An arginine on one of the target's helices stood out at this site, a long charged side chain among small alanines. The site also took in a patch of aromatic residues and several polar loops. The target was a bacterial protein containing an Activator of Hsp90 ATPase homologue 1/2-like C-terminal domain.

Target sequence: MIRRRVVVRGPVEAVFTRFTAGIGQWWPLDQFSYGGERSADLVLEGRAGGRFYERFRDGEEHEIGRVLVYEPPHRVVFTWNQANWAGPTQVEVRFFPEGDGTRVELEHRGWDELGEAGAATQRAFAGGWGVILDRFASRAEA

The starting design was a 93-residue minibinder: MSRRKEEIKEFKEDFRIFKKAAREKNNSAVWRQIVFLIKLFIVGFRNENDEEDFEEAPEGFEFKDDPDDESVRKKFEEWLKRLEEILDKAEEE

Modelled complex:
Amino acid sequence: MIRRRVVVRGPVEAVFTRFTAGIGQWWPLDQFSYGGERSADLVLEGRAGGRFYERFRDGEEHEIGRVLVYEPPHRVVFTWNQANWAGPTQVEVRFFPEGDGTRVELEHRGWDELGEAGAATQRAFAGGWGVILDRFASRAEA
Amino acid sequence: MSRRKEEIKEFKEDFRIFKKAAREKNNSAVWRQIVFLIKLFIVGFRNENDEEDFEEAPEGFEFKDDPDDESVRKKFEEWLKRLEEILDKAEEE
């Protein structure tokens, strides 16, 4: 299981909205995208049963997963899957008031169900989440 | 075995797994997914190791390159080979 946390400025509702509805605006698409320079957006749909996907400039969509739980402003759970995985992993993000700001806690689990590459994939994602959440936190301060 | 040497050995094993998957791709969705994992792998390696190991990191592939571009595929494969050589050298030291 991967666990990461950051504390960012702003009330829980605003931080939740920026994390979810605003994901395409803060996610480092130049570094972490399926399409590279062809990537135009990342979308996390704000409802249970919604999609989590990357959109390319030519209109093609690369579905990453599905939204399992959408409980604004406190909690979202979505899947992260790749075509060759035995099953999807789950990302849970929780939002708590902390001082003048919001503590964002991320858990990414389900690595045991990926088969042979599970541990290697978990290690790669652990590194990636660190950079990605630091980007989220720095954008909150700009 | 030192902590650094053990970490390099582990990253080499992870890299071998990802490289095998990249060689088996005949599906653009799988290929772009493997490229994504390699990007994450590199970030994790740099964050947990001395960045000096990447002073001689191979050129020719950038994270913003489009993995579905045919010319990028060749560049990426050459880049993977050179990265493996760098990791082999770092493990021996």

Structures and outcomes were computed rather than measured, each effect resting on how a model scored the predicted interface.

At the start, E10 and D14 on binder helix 1 formed salt bridges with that arginine, R123. Helix 2 laid F36, L37, L40 and V43 across the target's aromatic patch, which included F32, Y34, W80 and F125, while an acidic binder loop met target R38. Each variant made two substitutions in the best design so far.

The first variant, L40→F with V43→L, was inferior by the score. On helix 2, the larger F40 kept the leucine's contacts and reached target G128 and I132, while L43 gave up target V131 for Q31. The binder shifted on the target, suggesting that the combined bulk did not fit the original arrangement.

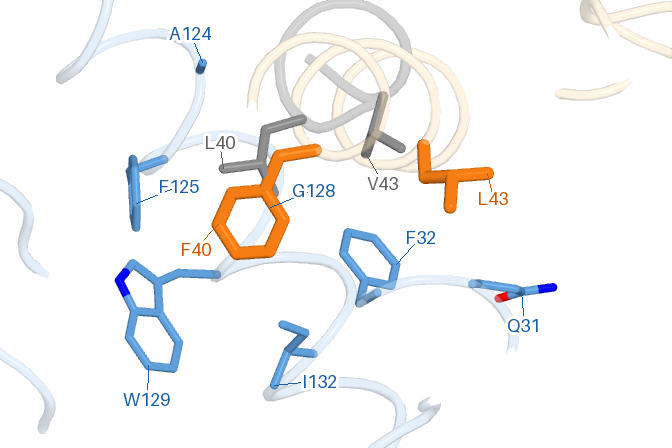
L40→F and V43→L near target Q31, F32 and F125, with old side chains gray, new ones orange and target residues blue. Dashes in these pictures mark polar contacts in a single prediction; some don't hold up in repeat predictions, and the text doesn't count them.

F18→L with P67→R was predicted to be deleterious. On helix 1, F18 had covered target A120 and A124, whereas leucine only grazed the surface. In the loop, arginine lost the proline's contact with target G35. Either loss of packing could have been responsible, and the starting design stayed.

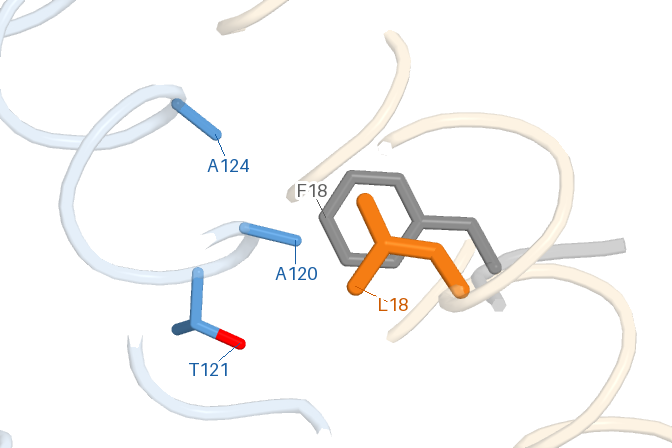
F18→L beside target A120, T121 and A124.

Pairing D14→K with F41→W left the score essentially unchanged. Lysine abandoned the salt bridge to target R123, but tryptophan on helix 2 lay against that arginine, where F41 had merely brushed target A124. One contact may have compensated for the other. Like all neutral pairs, this one was not carried forward.

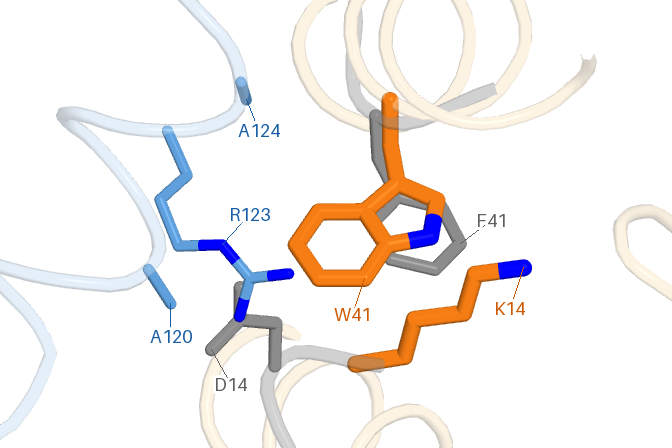
D14→K and F41→W around target A120, R123 and A124.

F36→L with L37→D was predicted to be neutral. The smaller L36 held target F32 and Y34 but lost S33, W80 and F125. D37 traded packing against target F125 for a hydrogen bond to Q82. The contacts did not readily explain why shedding so much hydrophobic packing cost so little.

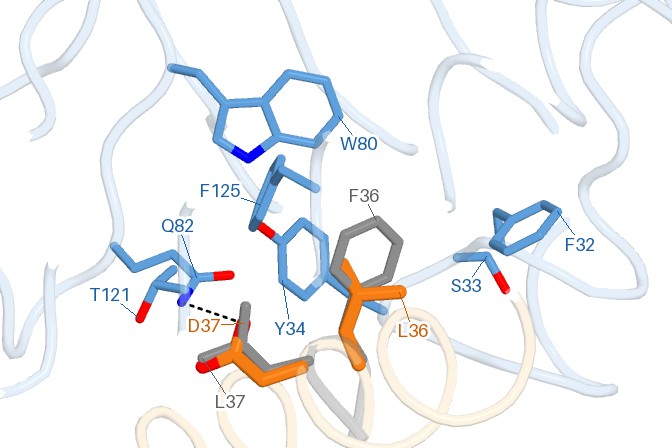
F36→L and L37→D among target F32, Y34, W80, Q82 and F125.

With E10→K and Q33→E, the modelled interface improved. K10 still lay against target R123, although the salt bridge was gone. On helix 2, E33 kept the glutamine's hydrogen bond to the backbone of target A83 and added one to that of N84. A carboxylate is a good acceptor for backbone amides, which may explain the gain, but neither substitution was tested alone. Both were kept.

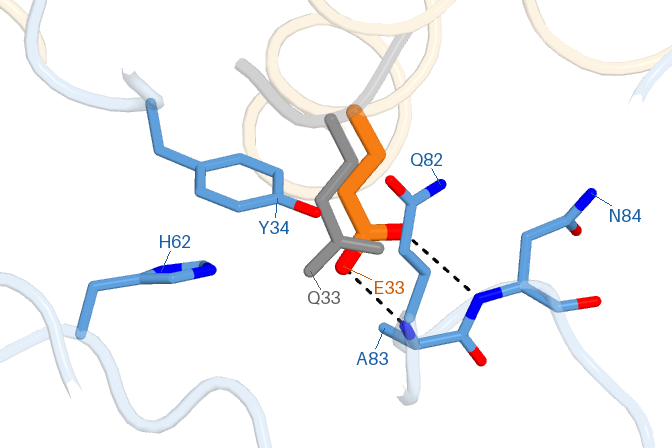
Q33→E beside target Y34, Q82, A83 and N84.

K10→Q with F41→R was expected to enhance affinity. Glutamine preserved the contact with target R123 while removing a positive charge next to it. R41 packed against target R123 and A124, where phenylalanine had hardly made contact. Arginines can stack despite their like charges, so the added packing may have outweighed repulsion. This became the best design so far.

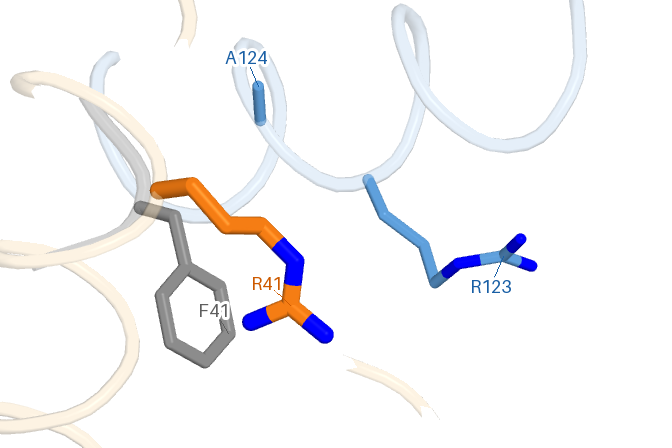
F41→R with target R123 and A124.

The variant carrying N26→G and L40→M scored about the same. Binder loop position 26 made no lasting contact either way. Methionine retained the leucine's contacts with target F32, A124 and F125 and also reached G128, suggesting that a flexible hydrophobic chain was an adequate replacement.

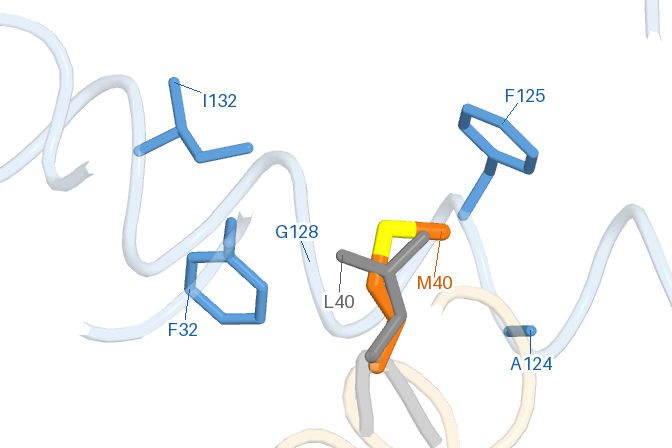
L40→M near target F32, A124, F125 and G128.

D14→E with E33→H made the design less likely to bind, by the model. The longer E14 kept the salt bridge to target R123. H33 retained the bond to the backbone of target A83 and added one to H62. The contacts thus offered no clear explanation, although the lost charge at 33 or the extra length at 14 may have mattered. Both were discarded.

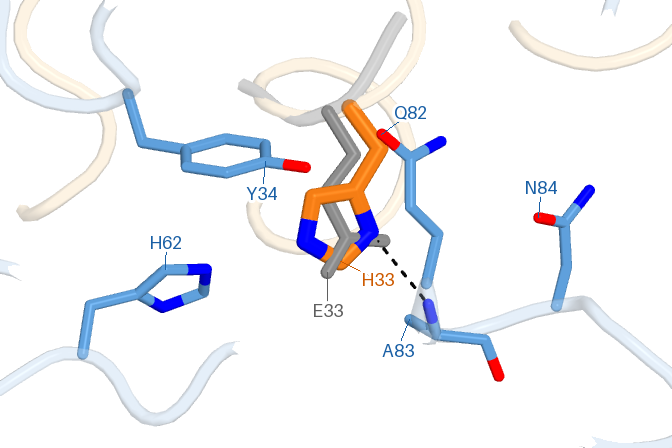
E33→H among target Y34, H62, Q82 and A83.

Combining E33→D with F36→L had no appreciable predicted effect. Aspartate still bonded to the backbone of target A83, though it no longer reached Y34 or H62. Leucine again touched only target F32 and Y34. The backbone bond and this reduced aromatic contact were apparently sufficient.

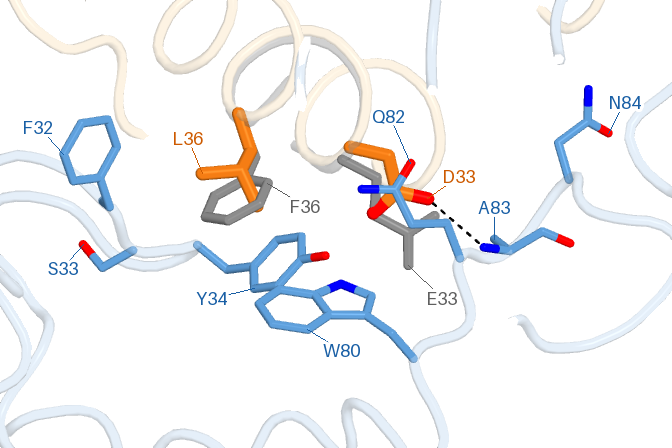
E33→D and F36→L near target F32, Y34, Q82 and A83.

K20→Y with E59→D was neutral by the score. Neither position, one on helix 1 and the other in a binder loop, held a consistent contact with the target before or after, which fitted the lack of effect.

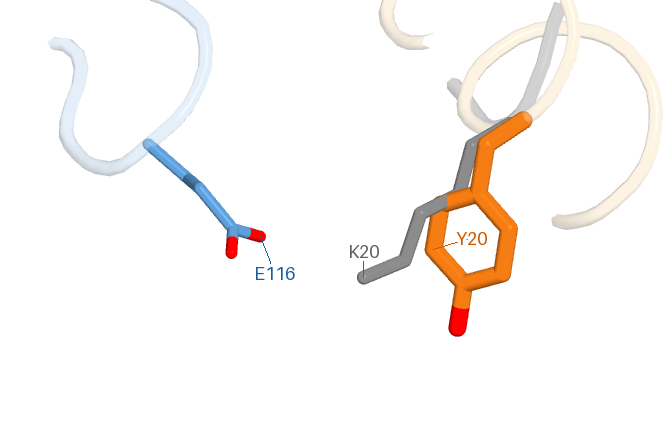
K20→Y with target E116.

On introducing E33→K and E62→K, the modelled interface deteriorated. K33 bonded to the backbone of target N81 instead of A83. In the binder loop, K62 lay against target E37 and lost the glutamate's contact with R38. New contacts with target W85 appeared elsewhere without rescuing the variant. The charge reversals plausibly disturbed the fit to these target loops, and both glutamates stayed.

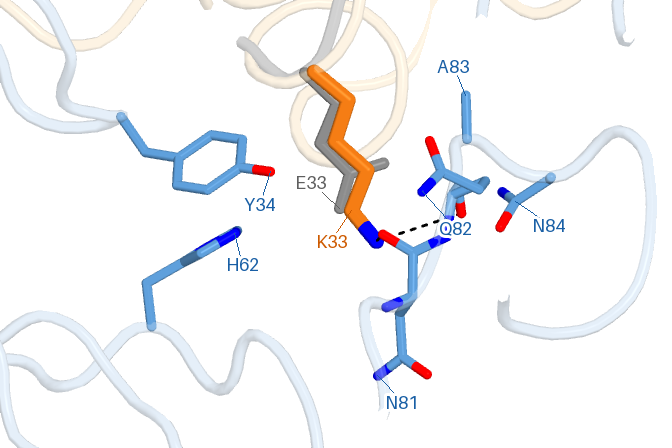
E33→K beside target Y34, N81 and A83.

A21→V with R46→V was expected to leave affinity much as it was. On helix 1, valine packed against target N84, which alanine had only skimmed, and position 46 on helix 2 remained out of contact. Binder E33 gained hydrogen bonds to target N84 but lost Y34, perhaps an even exchange.

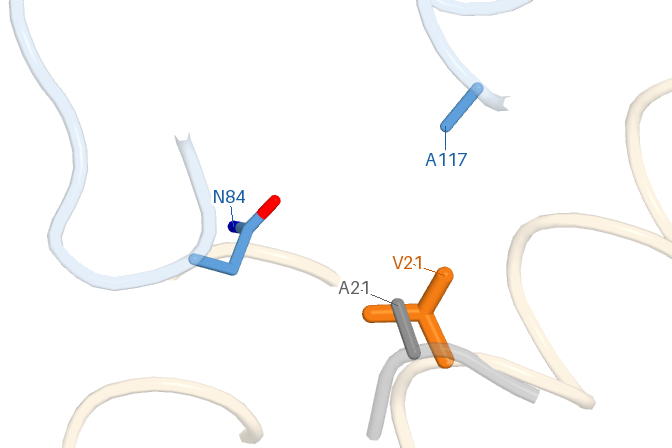
A21→V near target N84 and A117.

For K25→R with E33→D, the prediction was little change. Arginine in the binder loop formed a hydrogen bond to target N84, which lysine had scarcely reached. D33 again gave up some packing but held the backbone of target A83, supporting the idea that either acid could serve there.

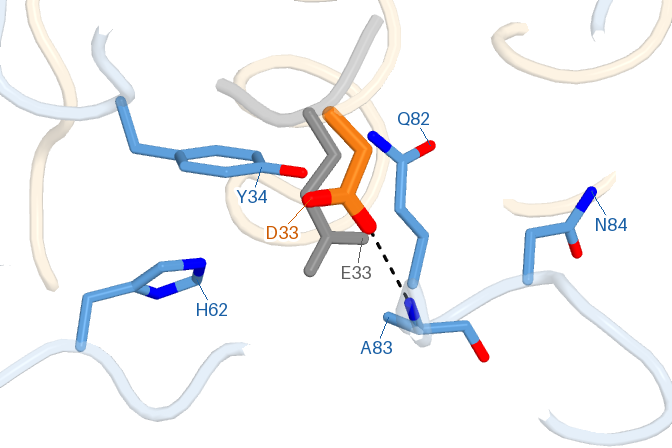
E33→D beside target Q82, A83 and N84.

D14→F with D65→Y was predicted to be strongly deleterious. Phenylalanine covered target A120 and A124 but could not replace the aspartate's salt bridge to R123, and binder F18 lost its contacts with target A120 and T121. A new bridge from binder E7 to R123 did not make up the difference. Since loop position 65 had no stable contact in either form, position 14 was the likelier cause. The pair was dropped.

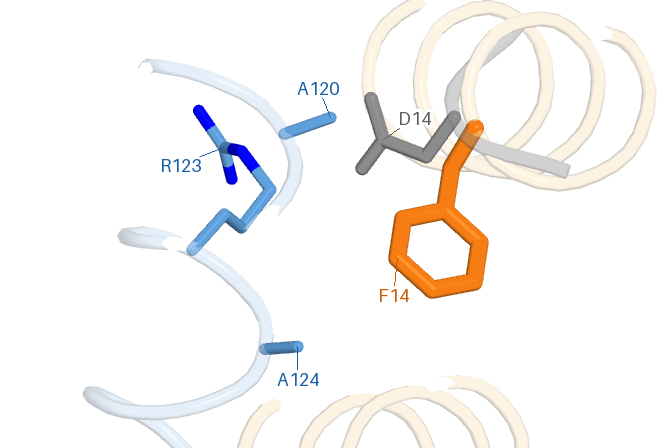
D14→F among target A120, R123 and A124.

The variant with Q10→L and D14→G was far inferior by the score. Leucine kept the glutamine's packing against target R123, but glycine lost the salt bridge and most of the contact with target A120. Glycine also tends to destabilize helices. Two large setbacks now shared the removal of D14, although its earlier replacement by lysine had been tolerated, possibly because that design had E10 and W41 to engage R123. Neither substitution was retained.

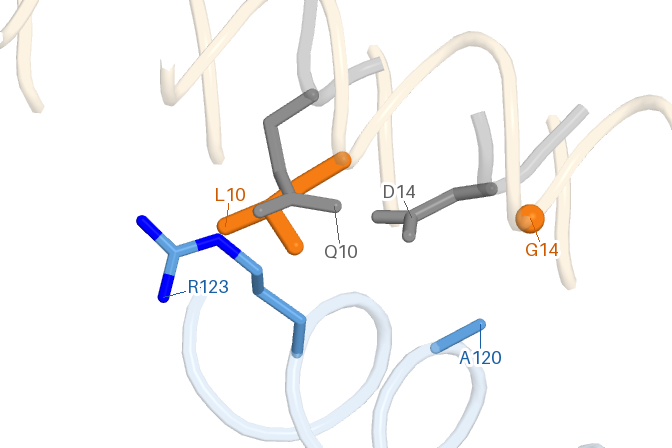
Q10→L and D14→G with target A120 and R123.

K20→Y with R41→L was expected to reduce affinity. Y20 again found no lasting partner, and L41 kept target A124 but no longer reached R123. Because K20→Y had already appeared in a neutral variant, the loss of R41 was the more probable cause, and the arginine stayed.

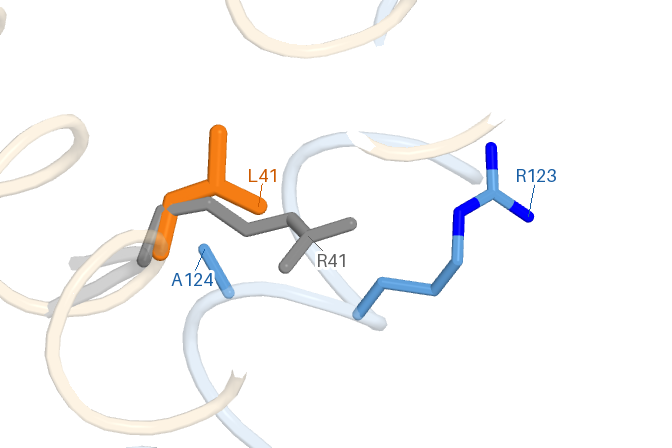
R41→L beside target R123 and A124.

With V43→I and E59→K, the modelled interface was about as good as before. Isoleucine added target Q31 while keeping F32 and V131, the latter a contact that leucine had lost earlier. Loop position 59 stayed free of the target. Binder R41 lost its packing against target R123 without evident cost, so that contact alone probably did not account for the value of R41.

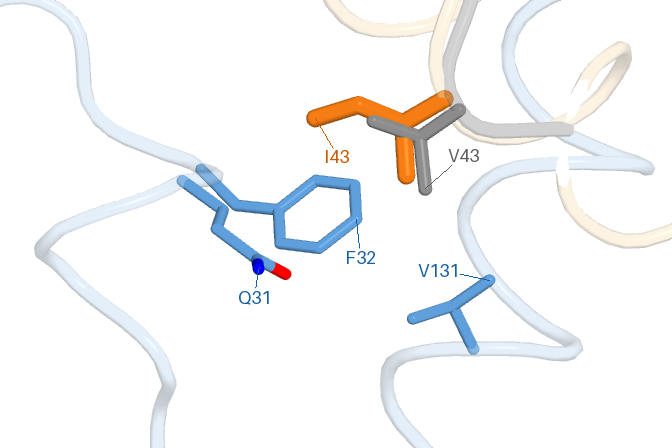
V43→I near target Q31, F32 and V131.

N47→K with F76→K was superior by the score. On helix 2, lysine kept the asparagine's contact with target V131 and, being longer and charged, formed a salt bridge with target D134. Position 76 on helix 3 had no regular contact before or after. The new bridge was the simplest explanation, though an indirect effect of K76 could not be excluded. Both were kept.

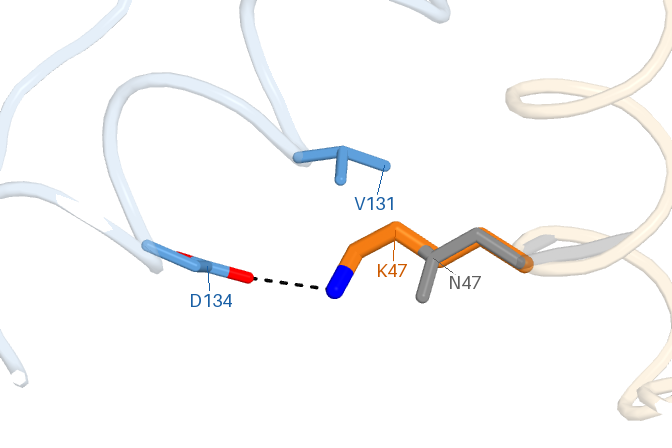
N47→K with target V131 and D134.

That variant was the best overall, differing from the start by E10→Q, Q33→E, F41→R, N47→K and F76→K. It was far superior to the starting design by the score, and its interface was predicted with confidence.

Final sequence: MSRRKEEIKQFKEDFRIFKKAAREKNNSAVWREIVFLIKLRIVGFRKENDEEDFEEAPEGFEFKDDPDDESVRKKKEEWLKRLEEILDKAEEE

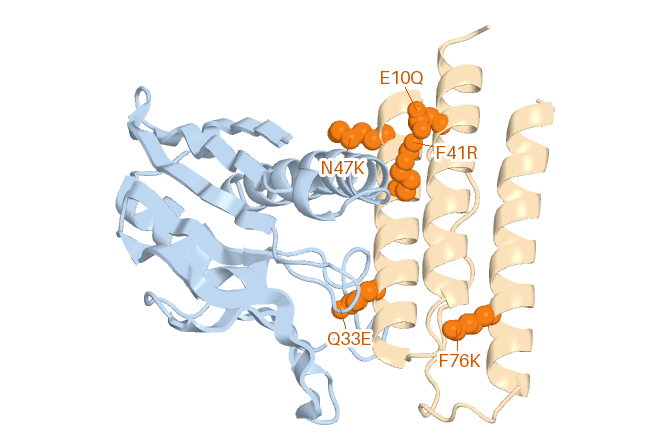
The whole final complex, with the target pale blue, the binder pale orange and side chains that differ from the start as orange spheres.

Taken together, the predictions favored a hydrophobic face on helix 2 bordered by well-placed charges. Binder F36, L37, L40 and V43 covered the target's aromatic patch, with leucine tolerated at 36, methionine at 40, isoleucine at 43 and even aspartate at 37. Around target R123, the preferred binder arrangement was aspartate at 14, glutamine at 10 and arginine at 41, with F18 covering the neighbouring helix surface. The predictions also favored an acid at 33, facing the backbone of target A83, and a lysine at 47 within reach of target D134.

The changes most worth avoiding were those that put phenylalanine or glycine at binder position 14. The model also disfavored variants with histidine or lysine at 33, leucine at 18 or 41, or added bulk at 40 and 43 together. Because substitutions came in pairs, each of these preferences for a single position remained an inference.